Nanobody replacements against an actinomycete single-stranded DNA-binding protein

The target is a single-stranded DNA-binding protein from Actinomycetes: MAGETTLTLAGNLVDDPELRFTPAGHAVAKFRVASTPRTFDKQTNEWKDGDSLFLTVSCWRKLAENVAESLKRGARVIVTGRLTQRSYDDREGVKRTVYEIEADDVAASLQRATAHITKAGRDNGAQQQAQQWSSQQNEAWNTGPGY

The starting nanobody, numbered sequentially along the chain: QVQLQESGGGLVQAGGSLRLSCAASGGTGNIYSMAWFRQAPGKAREFAAGILWSSGITDYEDSVKGRFTISRDNAKNTMYLQMNSLKPEDTAVYYCAAEGYENAYGPGPRPSDYYWGKGTQVTVSS

The two are predicted to dock like this:
């Protein structure tokens, strides 16, 4: 039984994704997402920001590469994945617990932005440029994704 | 399947330089990433430097950062490791490794199977 806790989090990147290789040689990207709910305050008749939730997101392998190439600090995203916990003893011997998301997917939110989609691929330098050019020329069509 | 052939190893004095090459053949359109690992006598094989094949993004183990530079030539399917300011501690068998796209997608952190070269010896004398 997996027993995992899945979640969906929407928010904004606090920092640029940092793509690294682990000591075992696996590509990973990490970034923090700030999710700031807004609540309606009946006394002022205004929407107000609530407290922000900050979570670190880890993405692996090709997803990590695509995230690092596509997203920067401030971008709004929707992240789906598993909430994980790890504990460690800090320098003073105090046990600390941190919560992170191991992402299954990261999507750019179009709530306040537009996007041009480039198909990611393993051998696509010249194809990628040609495909982007073709997609831009066909943007007014019913292609939707912009390929 | 991807096959990997290292070259460029040898004996060099401390402070010297070497350039390693790794030529990939067979199924090379399937390469997602490549890396150099090294194995010193009596130690486990350890990551030294890596490169994502399409984007060219690189990373390094701390002890080699600033001295080693990984690069690639996609047209020749060849990866390079320029090793400068070599130290006796850099003495090891250096292995070329490649990760294919069949393991590049999927949930969460998990091991990927590497294709491995046979290794090339680098010996740094004092």
């Amino acid at each position: 039984m997996a027993g995992e806790t899945t979640l969906t989090l929407a928010g904004n990147l606090v920092d640029d994704p940092e793509l690294r290789f682990t000591p075992a040689g696996h590509a990973v990207a990490k970034f923090r997402v700030a999710s700031t709910p807004r609540t309606f305050d009946k006394q002022t008749n205004e929407w107000k920001d609530g407290d922000s939730l900050f979570l670190t997101v880890s993405c692996w392998r090709k997803l990590a590469e695509n995230v690092a190439e596509s997203l920067k600090r401030g971008a709004r995203v929707i992240v789906t994945g598993r909430l994980t916990q790890r504990s460690y003893d800090d320098r003073e011997g105090v046990k600390r617990t941190v919560y992170e998301i191991e992402a299954d997917d990261v999507a750019a939110s179009l709530q306040r932005a537009t996007a041009h989609i480039t198909k990611a691929g393993r051998d696509n330098g010249a194809q990628q440029q040609a495909q982007q050019w073709s997609s831009q020329q066909n943007e007014a069509w019913n292609t939707g994704p912009g390929y | 399947q991807v096959q990997l052939q290292e070259s460029g190893g040898g004996l060099v004095q401390a402070g010297g330089s070497l350039r390693l090459s790794c030529a990939a053949s067979g199924g090379t359109g399937n390469i997602y990433s490549m890396a150099w690992f090294r194995q010193a006598p009596g130690k486990a094989r350890e990551f030294a430097a890596g490169i994502l094949w399409s984007s060219g993004i690189t990373d390094y183990e701390d002890s080699v950062k600033g001295r080693f530079t990984i690069s690639r030539d996609n047209a020749k399917n060849t990866m390079y490791l320029q090793m400068n300011s070599l130290k006796p501690e850099d003495t090891a068998v250096y292995y070329c490794a490649a990760e294919g796209y069949e393991n590049a997608y999927g949930p969460g952190p998990r091991p990927s199977d590497y294709y491995w070269g046979k290794g090339t010896q680098v010996t740094v004398s004092s």

All structures and binding effects here are a model's educated guesses, not laboratory measurements.

The first design changes glycine 106 to leucine in the binder's CDR3 and is predicted to bind more tightly. Glycine only grazes target Arg61, and leucine adds just a light touch on Trp60. Elsewhere, binder Tyr32 gains a hydrogen bond and packing with target Glu65, and binder Arg110 no longer sits close to the like-charged Arg61. The benefit may therefore come from how the loops settle. This becomes the parent sequence.

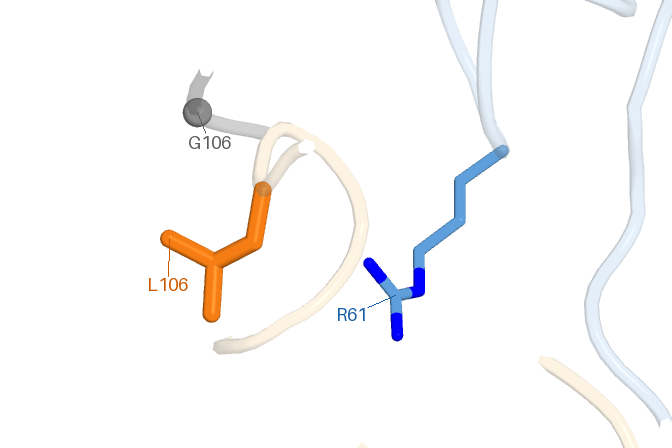
Glycine 106 to leucine beside target Arg61, with the old side chain gray, the new one orange and target residues blue. The close-ups each come from a single predicted structure, whose polar contacts are dashed; the text counts only contacts that most of the models share.

Combining tyrosine 32 to glutamine, serine 55 to arginine, asparagine 103 to glutamine and tyrosine 105 to glutamine gives a design far inferior by the score, with no reliable pose. In the parent sequence, CDR1's Tyr32 hydrogen-bonds to target Glu65 and the backbone of Arg61 and Lys62, while CDR3's Tyr105 rests on Lys62. Losing both rings is plausibly costly, though four simultaneous replacements leave the cause open.

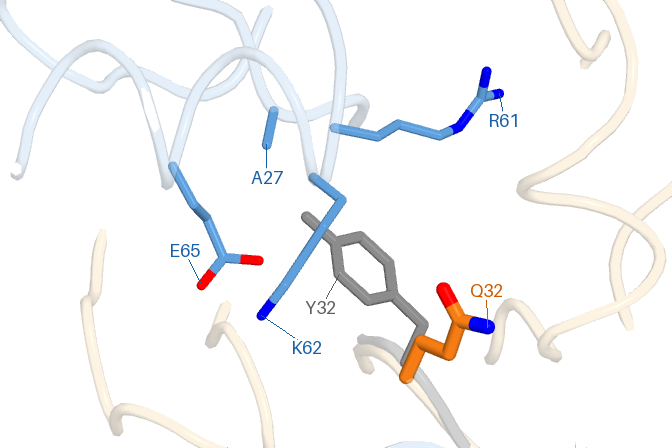
Tyrosine 32 to glutamine, laid onto the parent pose, with target Arg61, Lys62 and Glu65.

With proline 107 to serine in CDR3, the binder is predicted to bind better. Proline merely brushes target Arg82, whereas serine hydrogen-bonds to it. A small polar residue seems to suit this charged strand better than a nonpolar ring. The serine is carried forward.

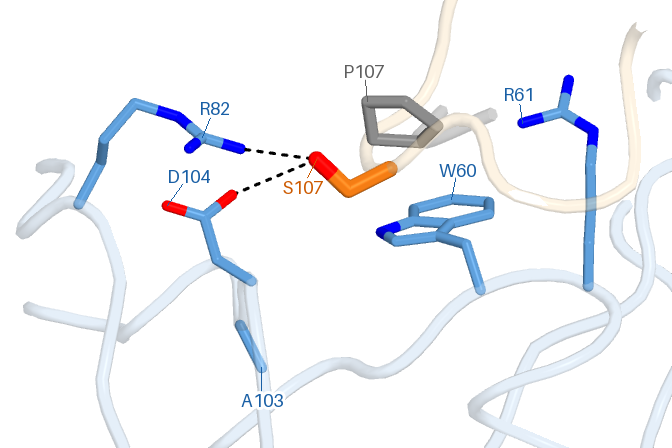
Proline 107 to serine near target Trp60, Arg82 and Asp104.

The next design makes asparagine 30 to threonine, aspartate 59 to glutamine, proline 109 to arginine and arginine 110 to tyrosine. It is predicted to bind much more weakly and cannot be placed with confidence. In the parent sequence, CDR2's Asp59 forms a salt bridge with target Arg20 and hydrogen-bonds to the Phe21 backbone, and binder Pro109 lies against target Trp60. Neutral glutamine cannot make that bridge, and arginine adds positive charge near an already basic patch. Either could contribute.

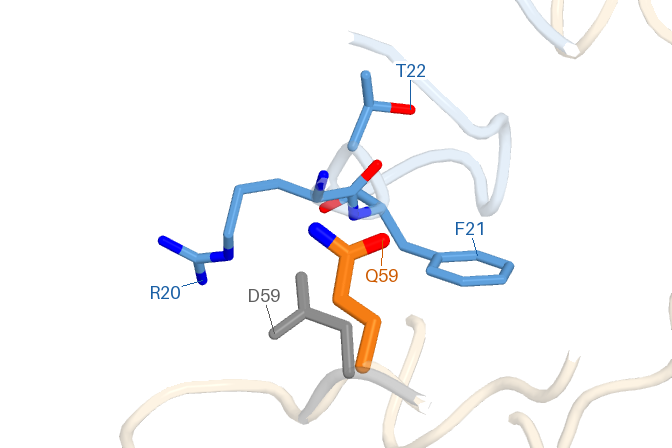
Aspartate 59 to glutamine, laid onto the parent pose, with target Arg20, Phe21 and Thr22.

Serine 54 to glycine, tyrosine 101 to tryptophan, alanine 104 to valine and glycine 108 to aspartate together are predicted to bind worse. The binder's tryptophan and valine both pack against target Lys62, but the backbone hydrogen bonds from position 104 to Lys62 and from 108 to Arg61 disappear. Position 54 also loses its packing on target Asp123. The added bulk apparently does not make up for these losses.

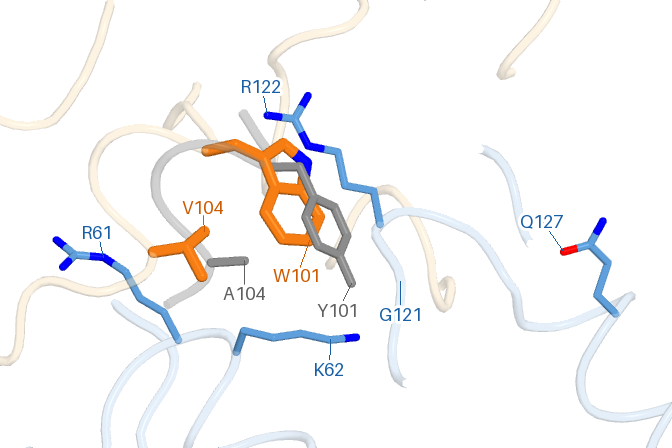
Tyrosine 101 to tryptophan and alanine 104 to valine near target Arg61, Lys62 and Arg122.

Pairing tyrosine 32 to leucine with tyrosine 101 to tryptophan is far inferior by the score and yields no trustworthy pose. Leucine has no hydroxyl to reproduce Tyr32's hydrogen bonding around target Arg61, Lys62 and Glu65. Since the previous design keeps a pose with the same tryptophan, suspicion falls mainly on position 32.

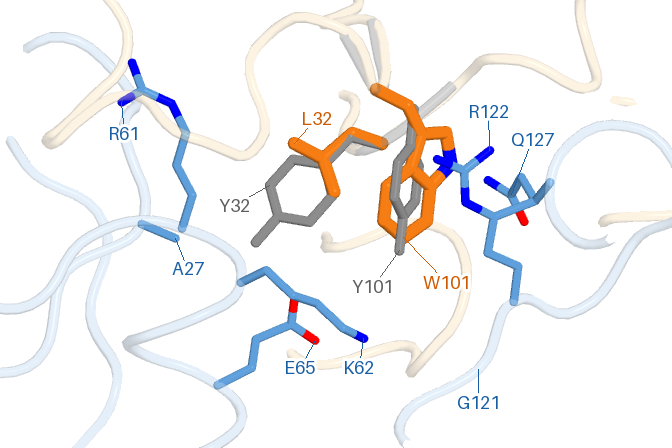
Tyrosine 32 to leucine and tyrosine 101 to tryptophan, laid onto the parent pose, with target Lys62, Glu65 and Arg122.

Isoleucine 51 to valine in CDR2 leaves predicted binding about the same. Both residues only skim target Phe21, so the missing carbon probably matters little. The parent sequence keeps isoleucine.

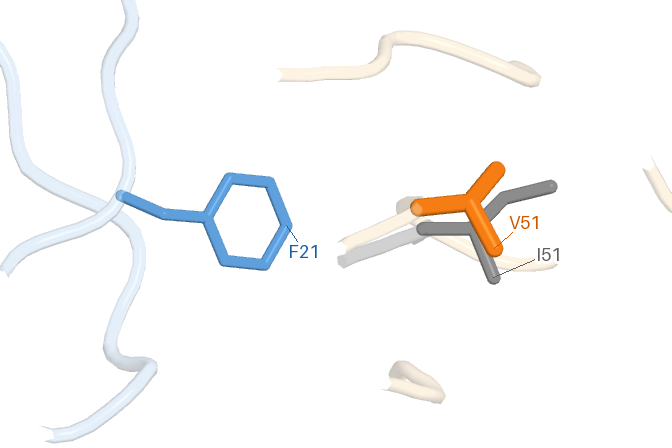
Isoleucine 51 to valine near target Phe21.

A design with isoleucine 57 to phenylalanine in CDR2 and serine 112 to asparagine in CDR3 is superior by the score. Isoleucine packs only against target Leu19, while the broader ring covers Leu19, Arg20 and Phe21. Position 112 trades a faint contact with target His26 for packing on Asn138. The pose shifts, and binder Asp113 gains packing on His26 and a salt bridge with Arg61. The credit cannot be divided, and both replacements join the parent sequence.

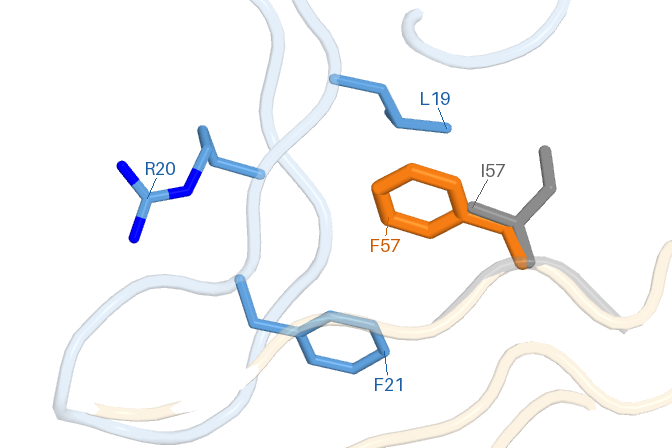
Isoleucine 57 to phenylalanine with target Leu19, Arg20 and Phe21, the old binder laid onto the new pose.

Next come asparagine 30 to leucine, isoleucine 31 to tyrosine, phenylalanine 57 to valine and glycine 108 to methionine, a set predicted to bind more weakly. In a shifted pose, CDR1 gives up Asn30's hydrogen bonds to the target backbone at Ala126 and Gln129, and Ile31's packing on Trp133. Valine scarcely reaches target Leu19 and Phe21. Methionine packs against target Glu102 but, like aspartate before it, loses the backbone bond to Arg61. These losses probably add up.

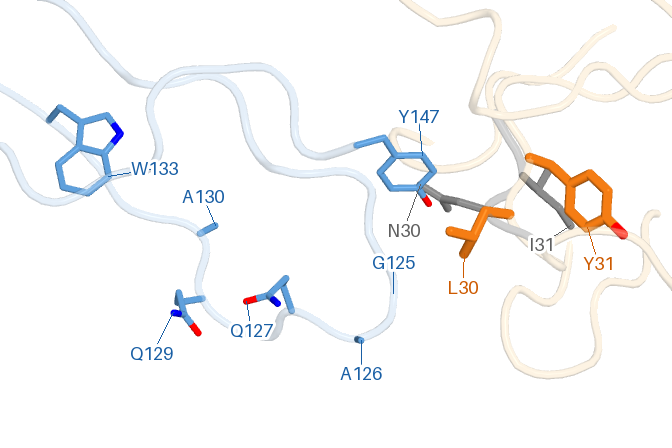
Asparagine 30 to leucine and isoleucine 31 to tyrosine near target Ala126, Gln129 and Trp133.

Glycine 50 to serine with tyrosine 114 to valine is predicted to bind far worse, and no dependable pose emerges. In the parent sequence, CDR3's Tyr114 packs on target Gly25 and His26 and hydrogen-bonds to the Gly25 backbone, while CDR2's Gly50 sits at the edge of Phe21. Valine may be too short, or serine may crowd Phe21; the pair cannot tell us which.

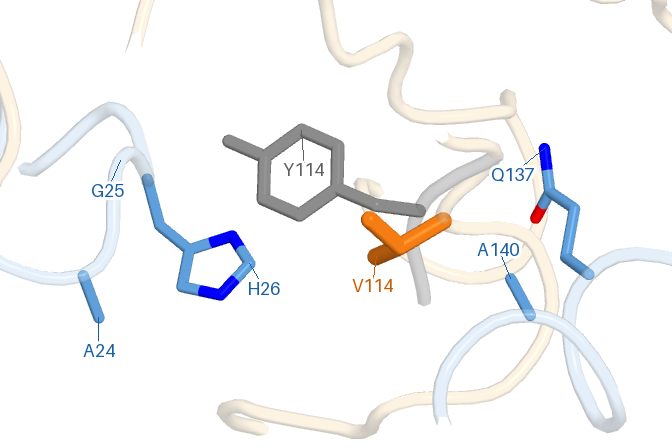
Tyrosine 114 to valine, laid onto the parent pose, with target Ala24, Gly25 and His26.

Tyrosine 101 to glutamate on its own is about level by the score, although the pose moves. By now this CDR3 tyrosine only brushes target Lys62, and glutamate finds no lasting partner, so the position seems to contribute little. The parent sequence is unchanged.

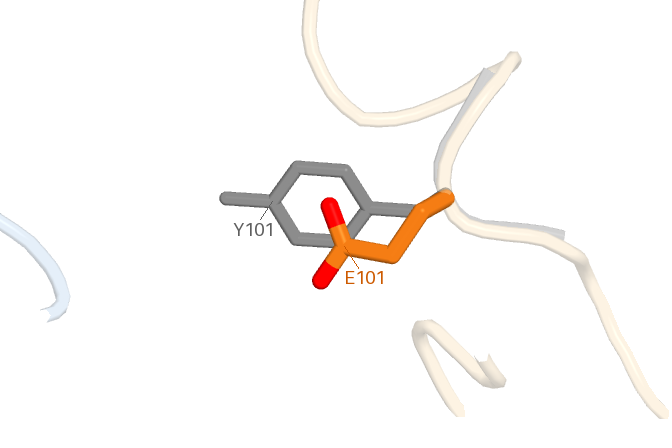
Tyrosine 101 to glutamate, the old binder laid onto the new pose, with no target residue close enough to draw.

For glycine 108 to serine, predicted binding is essentially unchanged. Unlike the larger residues tried here, serine preserves the backbone hydrogen bond to target Arg61. As the pose shifts, binder Ser107 gains a hydrogen bond to target Asp104, while binder Leu106 loses its backbone bond to Arg61 and Tyr114 its packing on His26. The gains and losses may cancel, and glycine stays.

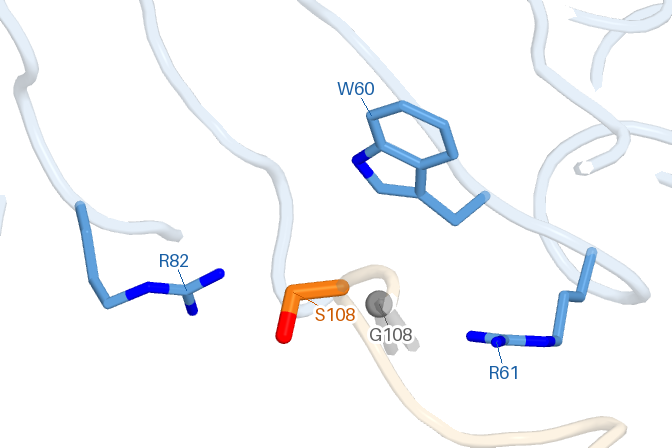
Glycine 108 to serine near target Trp60, Arg61 and Arg82.

Glycine 100 to threonine plus asparagine 112 to phenylalanine, both in CDR3, is predicted to bind much more weakly. Threonine loses glycine's slight contact with target Trp133, and phenylalanine leaves Asn138 and hardly reaches Arg61. The pose shifts, costing the packing of binder Tyr32 on Glu65, Glu99 on Arg61 and Asp113 on His26. New contacts form too, so the size of the drop is not well explained.

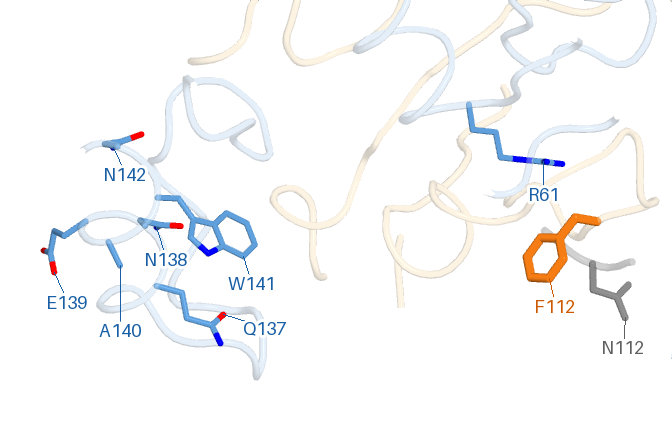
Asparagine 112 to phenylalanine near target Arg61, Asn138 and Trp141.

Tyrosine 32 to arginine alone is far inferior by the score, with no credible pose. Here the position is isolated. Arginine could in principle pair with target Glu65, but it removes the ring and brings positive charge beside Arg61 and Lys62. Taken with the glutamine and leucine designs, this suggests the site needs tyrosine's combination of flat packing surface and hydrogen bonding.

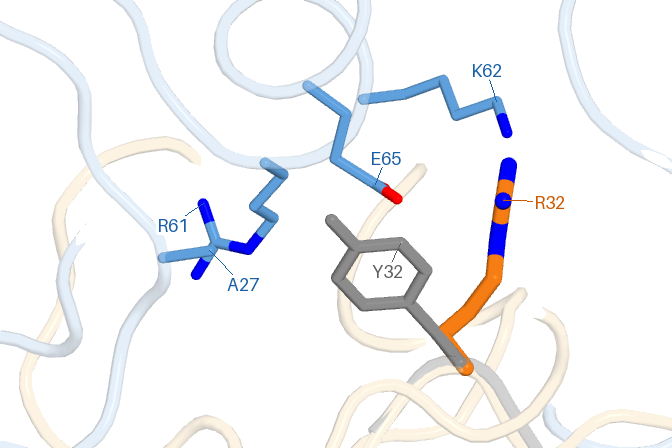
Tyrosine 32 to arginine, laid onto the parent pose, with target Arg61, Lys62 and Glu65.

Another design combines glycine 29 to serine, tyrosine 101 to glutamate, glycine 108 to serine and tyrosine 114 to leucine, and is predicted to bind more tightly. Binder Ser108 keeps the backbone bond to target Arg61 and now also hydrogen-bonds to Arg82. Leu114 still packs against target His26 but loses tyrosine's bond to Gly25, while Ser29 and Glu101 touch little or nothing. In the shifted pose, binder Ser33 packs on Phe21, Phe37 on Gly25, and Glu99 hydrogen-bonds to His26. The replacements at 101 and 108 are each neutral alone, so the gain may lie in the other two or in the combination. All four are kept.

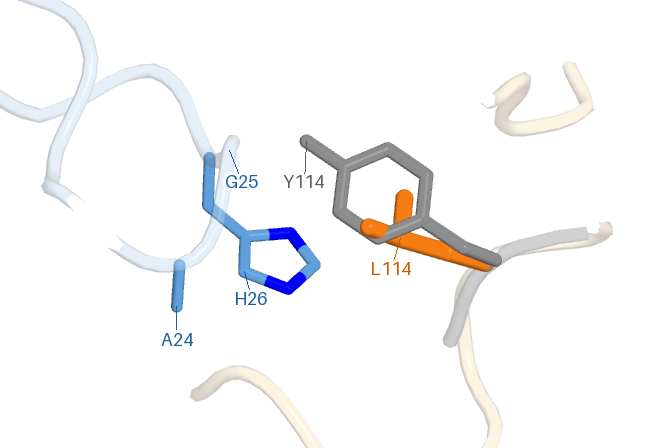
Tyrosine 114 to leucine with target Ala24, Gly25 and His26, the old binder laid onto the new pose.

That design is the best overall, predicted to bind far better than the start, with a confidently modelled interface: QVQLQESGGGLVQAGGSLRLSCAASGGTSNIYSMAWFRQAPGKAREFAAGILWSSGFTDYEDSVKGRFTISRDNAKNTMYLQMNSLKPEDTAVYYCAAEGEENAYLSSPRPNDLYWGKGTQVTVSS

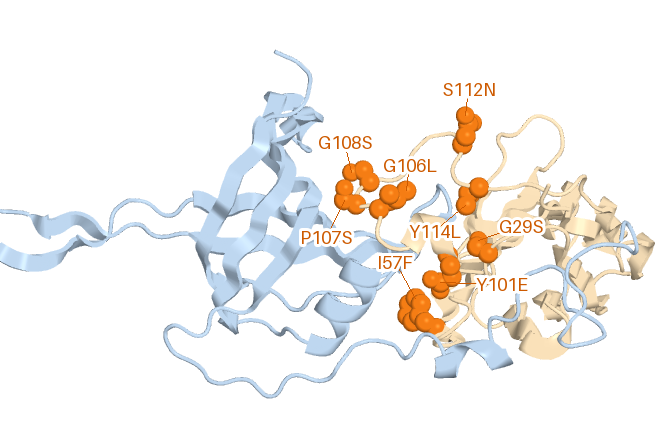
The final complex, target pale blue and binder pale orange, with side chains that differ from the start as orange spheres.

The predictions favor a binder that holds two patches of this target. At target Arg61, Lys62 and Glu65, the clearest requirement is tyrosine at binder position 32. Tyr105 packs alongside, acidic Glu99 and Asp113 pair with Arg61, and the CDR3 backbone supplies hydrogen bonds. Small residues at binder positions 104 and 108 appear to preserve those bonds, and serines at 107 and 108 reach target Arg82.

Along target Leu19 to Ala27, the predictions favor hydrophobic cover from binder Phe37, Phe47, Leu52 and Phe57, an acid at 59 facing Arg20, and leucine or tyrosine at 114 against His26. Positions 51 and 101 tolerate the single replacements tried. Above all, avoid replacing Tyr32. Designs that neutralize Asp59, shrink Phe57 or put larger side chains at 100, 108 or 112 than those kept also fare worse, though each of those replacements comes bundled with others.